The target is a polymerase nucleotidyl transferase domain-containing protein from unclassified Candidatus Omnitrophota, and the sequence used here may be just one domain of it.

Target sequence: MAERRIEEAVNLIKGFLERRQIKVERVVIFGSYAKGNYTKDSDIDVGIVSESFEDKDIFQKAEMLKGLNWLLVERVNLPFDIVPISLEEWRQSSSLIVEFIKEGEVLSL

The binder is a nanobody that starts as: QVQLVESGGGLVQAGGSLRLSCAASGSISELAELGWYRQAPGKQRELVAAIVFIDKRLYADSVKGRFTLSRDNAKNTVYLQMNSLKPEDTAVYYCNVRSGGNYWGQGTQVTVSS

The two are predicted to dock like this:
């Protein structure tokens, strides 16, 4: 049941980004959900890896994703915490967030 | 451009607490990633706790619920509160700041005796 809603959410994320011409290299679920200790009140951590996030600060990335959380709440009624990651950042493991994700359990979709 | 100095390490009995501090020589950007790593003898350095995206806190499973990371921007200082310490927490603890560059402290020893 929750797995189907996660799969639907990932498809909605990919569709949302495609309409904005943001290429998605990878979508990863991490944190408590990936480890199986998700609660009803926990956000589901989702990393989005894209070359379109290159040379963007966190405010610029947030503007690129504006409206996505609203769409996900409306369509699948799940609270997601969306983490935008540049492709270089992912490949080089150059940020603490990427190191954290890669050291933990992840669900790549 | 930024120098980091850790303090607060020492010897403590299992079940005890320590608070580590990491003082920065200048302002730390609110966009900086702040982390604590540890390295036990013969082990790889591991990320223990981090602040990313201004206020998102991340913890390794081995310390979740026992360690709390915080920052005091007015003092340019990052803290790691370590409670319910275990012998497995024995390591050198390093502060890391990523803000246009990658800055490391020299480390502070934490030893937890049984």
């Amino acid at each position: 049941m929750a797995e189907r809603r996660i799969e639907e959410a990932v498809n909605l994320i990919k569709g949302f980004l495609e309409r904005r011409q943001i290429k998605v290299e990878r979508v990863v679920i991490f944190g408590s959900y990936a480890k199986g200790n998700y609660t009803k009140d926990s956000d589901i951590d989702v990393g989005i890896v894209s070359e379109s996030f290159e040379d963007k600060d966190i405010f610029q990335k947030a503007e690129m994703l504006k409206g996505l959380n609203w769409l996900l709440v409306e369509r699948v009624n799940l609270p997601f915490d969306i983490v935008p990651i540049s492709l270089e950042e992912w490949r080089q493991s150059s940020s603490l967030i990427v190191e954290f994700i890669k050291e933990g359990e992840v669900l790549s979709l | 451009q930024v120098q980091l100095v850790e303090s607060g390490g020492g010897l403590v009995q299992a079940g005890g607490s320590l608070r580590l501090s990491c003082a920065a020589s200048g302002s730390i950007s609110e966009l900086a990633e702040l982390g604590w790593y540890r390295q036990a003898p013969g082990k790889q350095r591991e990320l223990v706790a981090a602040i990313v995206f201004i206020d998102k806190r991340l913890y390794a499973d081995s310390v979740k619920g026992r360690f709390t990371l915080s920052r005091d921007n007015a003092k340019n200082t990052v803290y790691l509160q370590m409670n319910s310490l275990k012998p497995e927490d024995t390591a050198v603890y390093y502060c890391n700041v990523r803000s246009g560059g990658n800055y490391w402290g020299q480390g502070t020893q934490v030893t937890v005796s049984s």

The site on the target is largely helical. Its helices supply hydrophobic I58, F59, L96, I97 and F100, along with charged K35, E89, E99 and E103. Strands add D45, D81 and V83, and loops add D57, S94 and S95.

Both chains are numbered sequentially, with no antibody numbering scheme. Every structure and effect on binding here comes from a model's predictions, not from measurement. Each round mutates the baseline, the best nanobody so far.

Problem: What do L31Q in CDR1, F53L and L58F in CDR2, and N96T in CDR3 do to the starting design?

Solution: Predicted affinity is higher, and all four mutations enter the baseline. Q31 keeps leucine's contacts with target I58 and F59, reaches target D57, and hydrogen bonds to the I58 backbone. L53 still rests on target I58 and V83, F58 extends from target F100 to F30 and I97, and T96 sits more closely against target L96. Binder K56 loses its salt bridge to target D45, and binder E33 now lies near the like-charged target E89. This round alone cannot assign the credit.

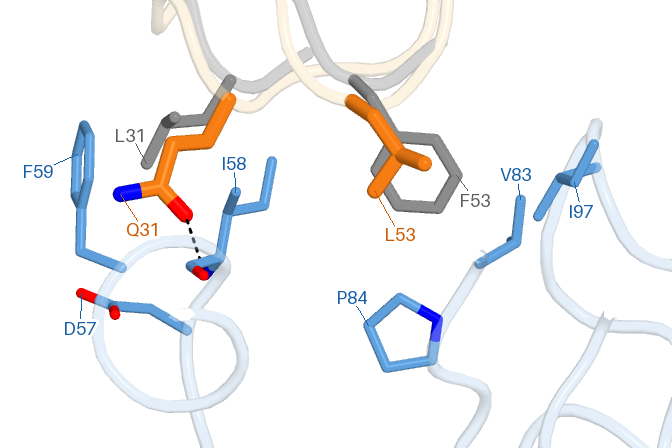
L31Q and F53L near target D57, I58, F59 and V83, with old side chains gray, new ones orange and target residues blue. The close-ups each come from a single predicted structure, whose polar contacts are dashed; a bond that most other predictions lack is treated as absent in the text.

Problem: How does the baseline respond to L34I and G35S in CDR1 with F58V and Y59K in CDR2?

Solution: Computed binding goes down sharply, and the model cannot place the nanobody reliably. Binder L34 and G35 normally graze target L96, and binder Y59 grazes target F100. Crowding at 35 or shrinking the well-packed F58 might be responsible.

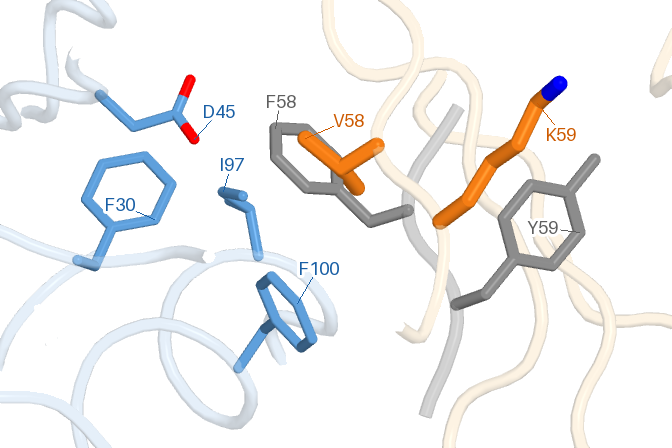
F58V and Y59K beside target F30, I97 and F100.

Problem: What about E30W, Q31M, L53M and R98I, spread over all three CDRs?

Solution: Predicted binding is far weaker, with no dependable complex to inspect. Isoleucine cannot reproduce R98's salt bridge to target E99, and methionine lacks the amide that Q31 offers the target backbone. Either loss could contribute.

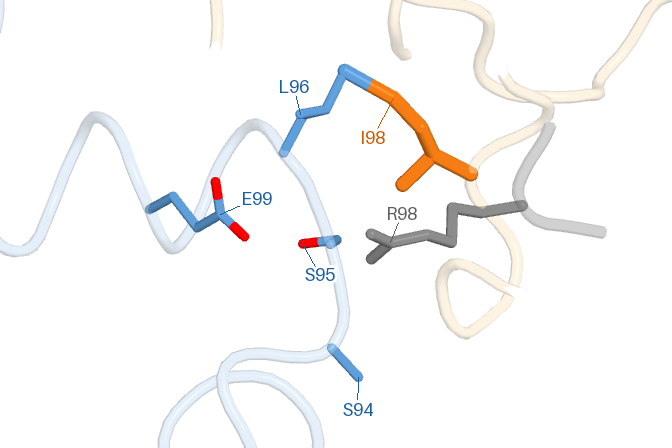
R98I with target S94, S95, L96 and E99.

Problem: What does G35L do on its own?

Solution: It is expected to reduce affinity greatly, and the binding mode becomes uncertain. Binder G35 lies at the edge of target L96, where there may be no room for a side chain.

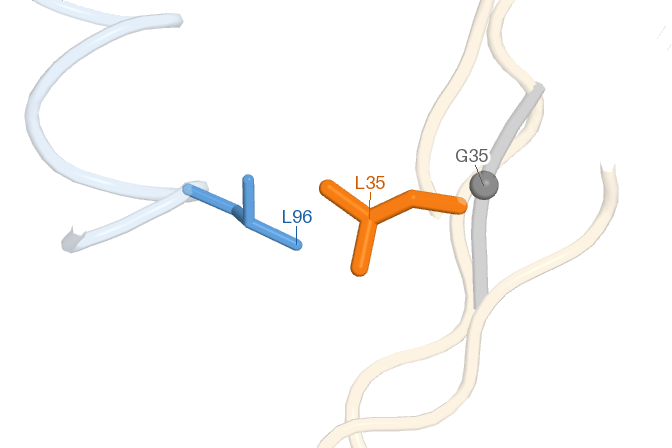
G35L next to target L96.

Problem: What happens when T96N restores the starting asparagine in CDR3?

Solution: Predicted binding is essentially unchanged, and the baseline keeps threonine. Asparagine only brushes target L96, so threonine's closer fit seems to add little.

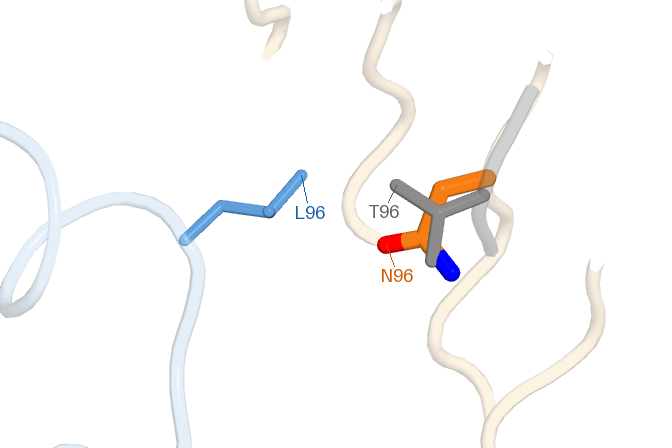
T96N beside target L96.

Problem: And when Q31L restores the starting leucine in CDR1?

Solution: Predicted affinity is much lower. Leucine touches target F59 but gives up D57, I58 and the backbone hydrogen bond. Glutamine can both lie against a hydrophobic surface and bond through its tip, which probably explains much of the first round's gain.

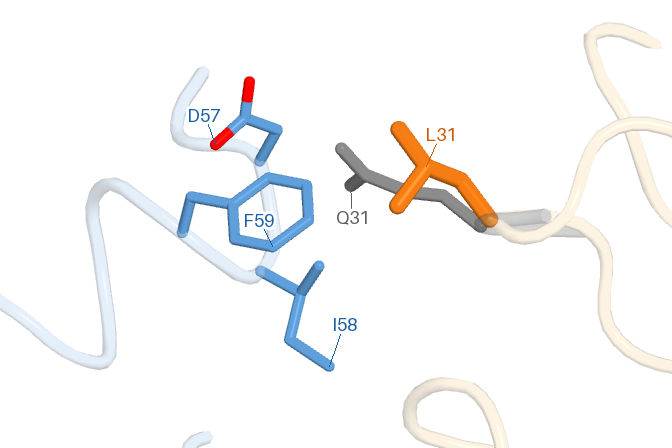
Q31L facing target D57, I58 and F59.

Problem: How do L34A, G35V, F58Y and Y59S fare together?

Solution: Computed binding falls steeply, and no trustworthy pose emerges. Replacing binder G35 beside target L96 is again a suspect, though trimming L34 and Y59 or adding a hydroxyl to F58 may also matter.

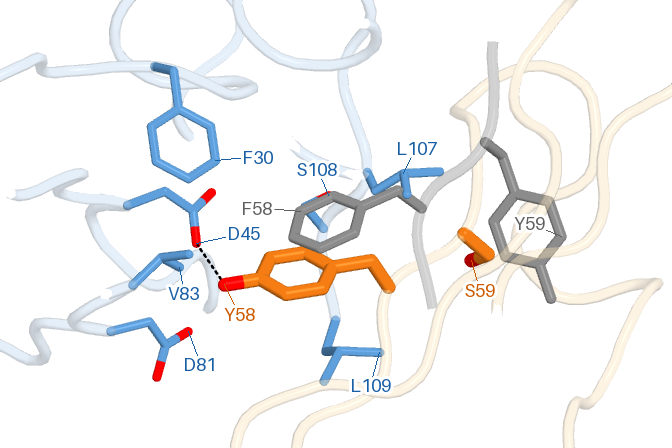
F58Y and Y59S with target residues including F30, D45, D81 and V83.

Problem: What follows from E33S, I54A, F58I and R98N?

Solution: Predicted binding is greatly reduced, and the nanobody's position is unresolved. In the baseline, E33 hydrogen bonds to the backbone of target L96 and I97, R98 pairs with target E99, and I54 and F58 cover hydrophobic patches. The smaller replacements plausibly fall short of these partners.

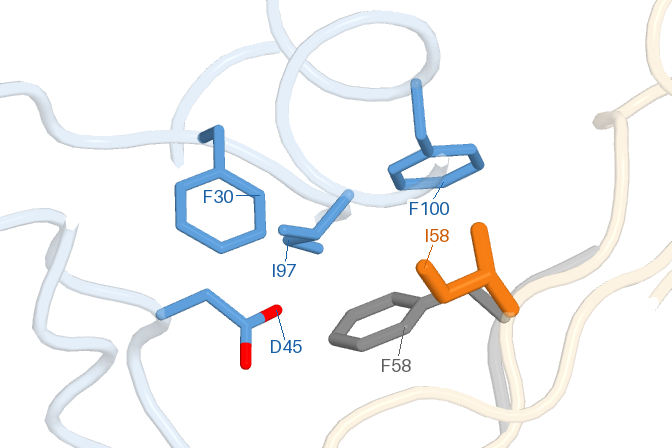
F58I, laid onto the baseline's pose, near target F30, I97 and F100.

Problem: What does Q31H, another polar side chain at this CDR1 position, bring?

Solution: Predicted affinity is far lower. Histidine still meets target I58 and F59 but loses D57 and the backbone hydrogen bond. Polarity alone appears insufficient, perhaps because a rigid ring cannot follow glutamine's geometry.

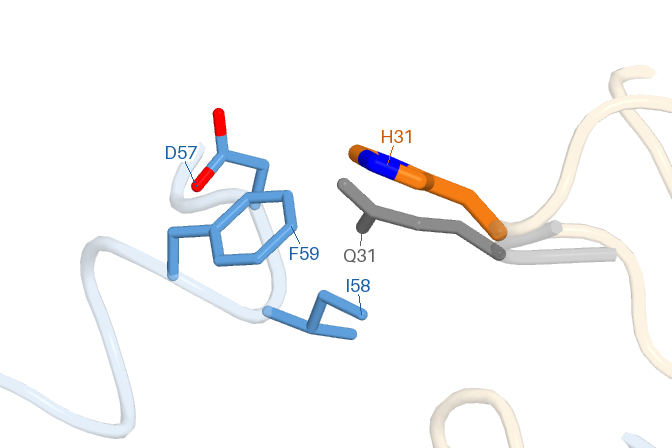
Q31H against target D57, I58 and F59.

Problem: What if S29D, E30I and Q31G rework CDR1, alongside T96N?

Solution: Predicted binding is weaker. G31 retains only a glancing contact with target I58, D29 finds no consistent partner, and N96 eases away from target L96. I30 does settle onto target F59, which may partly offset the missing glutamine.

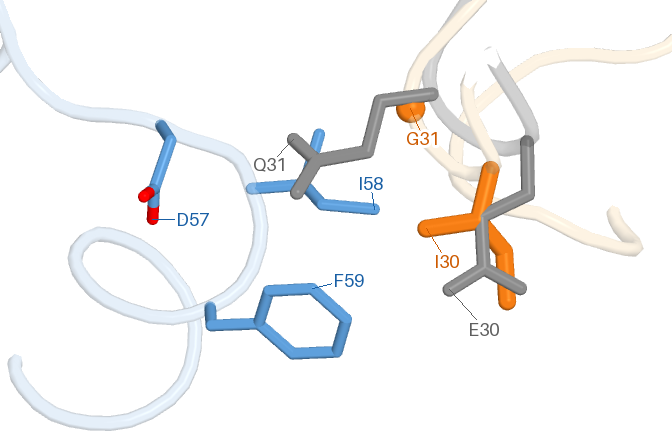
Q31G and E30I near target D57, I58 and F59.

Problem: Where do L34V, L53F, K56R and F58E lead?

Solution: Computed binding stays about level, so the baseline stands. F53 adds target I97 to its contacts, and R56 bridges to target D45 as well as D81. E58 loses target F30 but keeps I97 and F100, while V34 remains peripheral. Gains and losses may cancel, or each may be small.

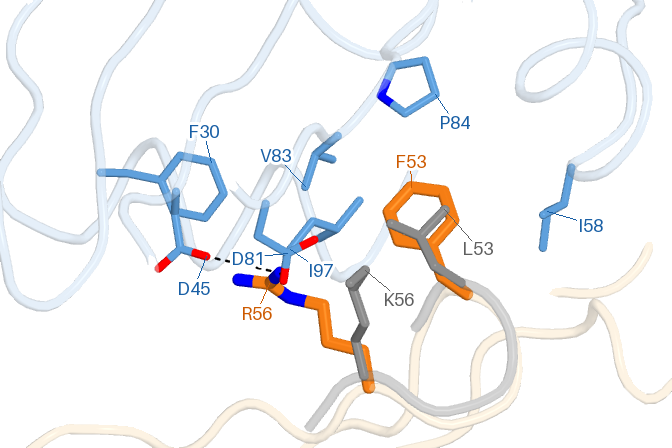
L53F and K56R among target D45, I58, D81, V83 and I97.

Problem: How does the polar mutation G35N behave?

Solution: Predicted affinity is much lower, with no reliable docking arrangement. Asparagine and leucine each do this alone, suggesting that the space by target L96, or the nanobody's own backbone, calls for glycine.

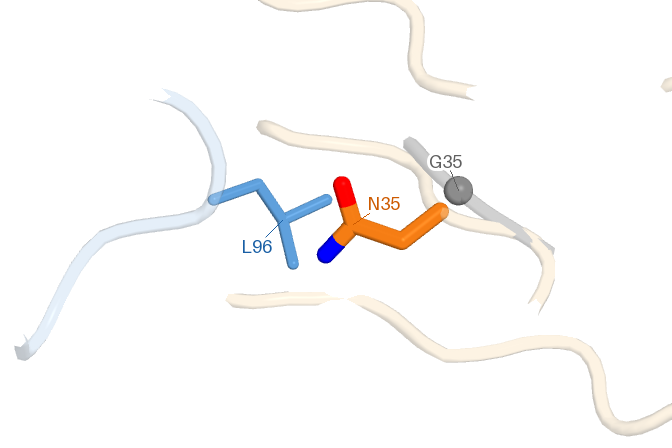
G35N, laid onto the baseline's pose, beside target L96.

Problem: What is the effect of V52T in CDR2?

Solution: Computed binding drops a long way, and the model no longer settles on a complex. Binder V52 leans on target I97. Threonine has nearly the same shape but swaps a methyl for a hydroxyl, so the likely cost is burying a polar group against hydrocarbon.

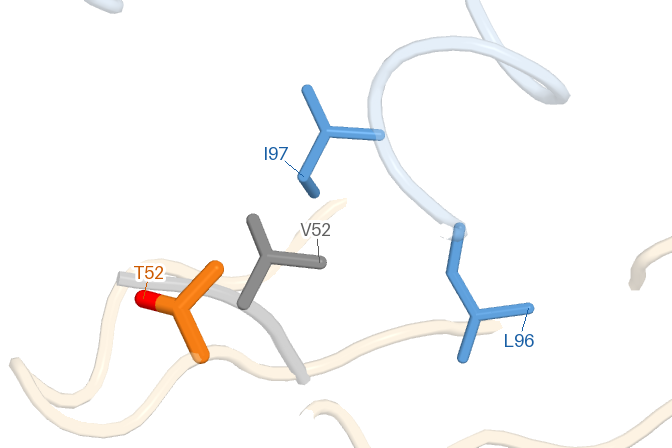
V52T with target L96 and I97.

Problem: What happens when F58L returns this CDR2 position to leucine?

Solution: Predicted binding is improved, and L58 joins the baseline. It lets go of target F30 while holding I97 and F100. Elsewhere, binder K56 regains its salt bridge to target D45, Q31 adds a hydrogen bond to target D57, and E30 closes onto target F59. The smaller side chain may let the whole nanobody seat better.

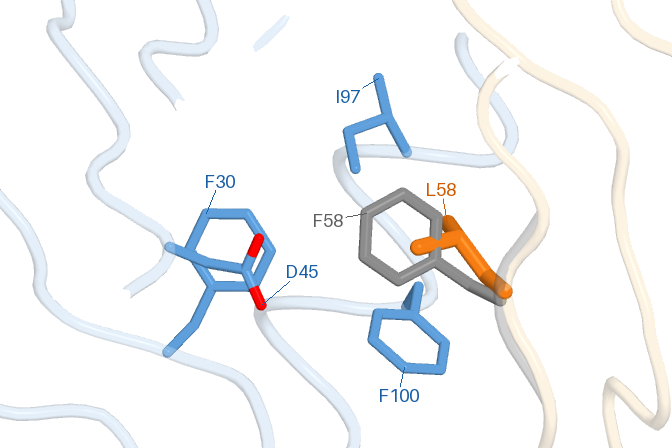
F58L near target F30, D45, I97 and F100.

Problem: How does this baseline take Q31S, K56R, L58N and T96N?

Solution: The combination is expected to reduce affinity substantially. S31 loses glutamine's hydrogen bonds, N58 loses target I97, N96 loosens from target L96, and binder I54 leaves target F59. R56 preserves the salt bridges to target D45 and D81, making it a less likely cause.

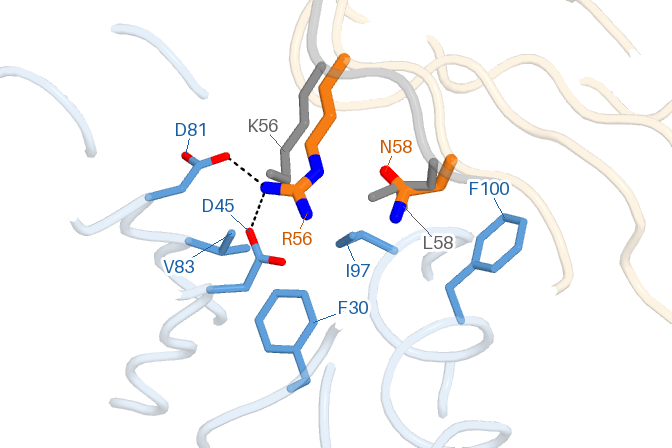
K56R and L58N with target D45, D81, I97 and F100.

Problem: What does Q31S do by itself?

Solution: Predicted affinity is lower. Serine, apparently too short, makes no lasting contact with the target, and binder E30 slips off target F59. The drop is milder than in the previous round, implying that the other mutations there added to the cost.

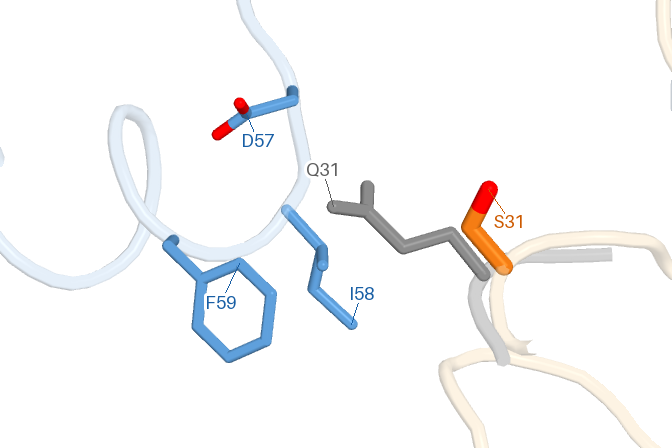
Q31S opposite target D57, I58 and F59.

Problem: What comes of combining Q31L, L34V, K56R and L58A?

Solution: Predicted binding is much weaker. L31 holds only target F59 and A58 only target F100, while V34 and R56 behave like the residues they replace. Binder L47 and V52 gain contact with target L96, and A50 with target F100, evidently without making up the difference.

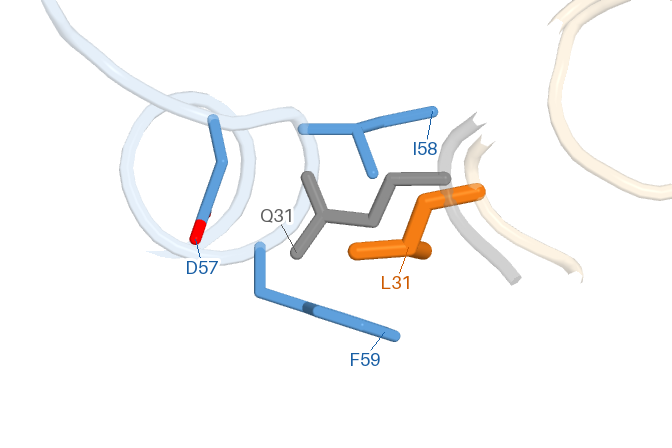
Q31L alongside target D57, I58 and F59.

Problem: What does I54L, which moves a side-chain branch in CDR2, change?

Solution: Predicted affinity is about the same, and isoleucine stays. Leucine covers target I58 and F59 too, although binder L53 loses touch with target I58. This spot seems to accept either hydrophobic shape.

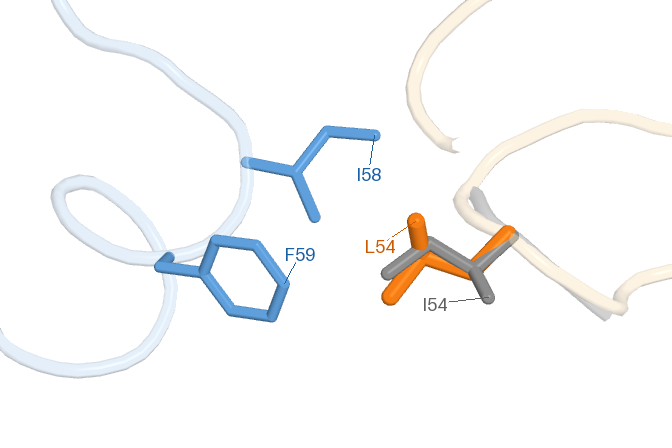
I54L against target I58 and F59.

Problem: How does Q31V play out?

Solution: Computed binding goes down markedly. Valine, short and unable to hydrogen bond through its side chain, finds no stable partner. Binder E30 and I54 also lose target F59, and binder L58 loses target I97, hinting that glutamine steadies the interface well beyond its own position.

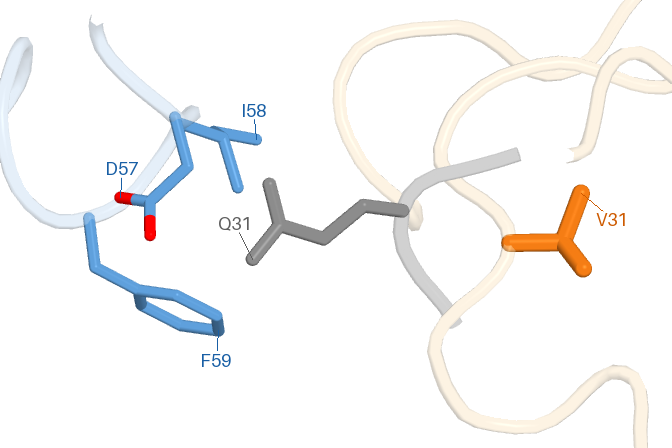
Q31V near target D57, I58 and F59.

The best design overall is the baseline left by the F58L round. It differs from the start by L31Q, F53L and N96T, its predicted binding is far stronger, and its interface is modelled with confidence.

Final sequence: QVQLVESGGGLVQAGGSLRLSCAASGSISEQAELGWYRQAPGKQRELVAAIVLIDKRLYADSVKGRFTLSRDNAKNTVYLQMNSLKPEDTAVYYCTVRSGGNYWGQGTQVTVSS

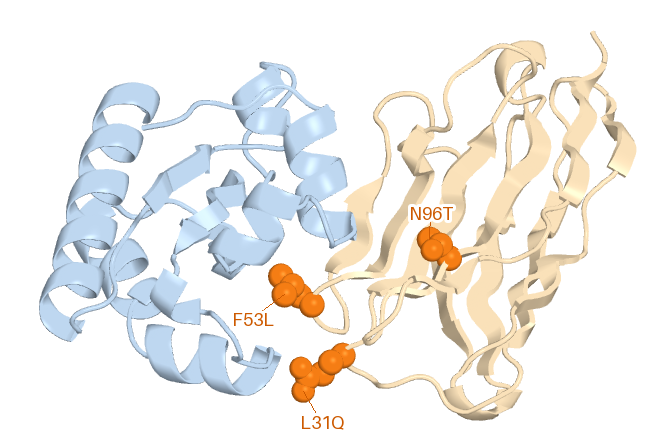
The final complex, with the target pale blue, the nanobody pale orange and the side chains that differ from the start as orange spheres.

Against this target, the predictions most clearly favor glutamine at binder position 31, lying along target I58 and F59 and hydrogen bonding to D57 and the I58 backbone. Leucine, histidine, serine and valine each lower predicted affinity there. The predictions also favor glycine at 35 beside target L96, nonpolar valine at 52 against target I97, and leucine over phenylalanine at 58 against target I97 and F100.

The favored design surrounds these with polar contacts: binder E33 to the backbone of target L96 and I97, Y37 and R98 to target E99, K56 to target D45 and D81, and D61 to target K35. None is tested alone, so their individual worth is uncertain. There is some freedom at binder 54, for isoleucine or leucine, and at 96, for threonine or asparagine. The changes to avoid, as modelled, are losing the amide at 31, adding a side chain at 35, and putting a hydroxyl at 52.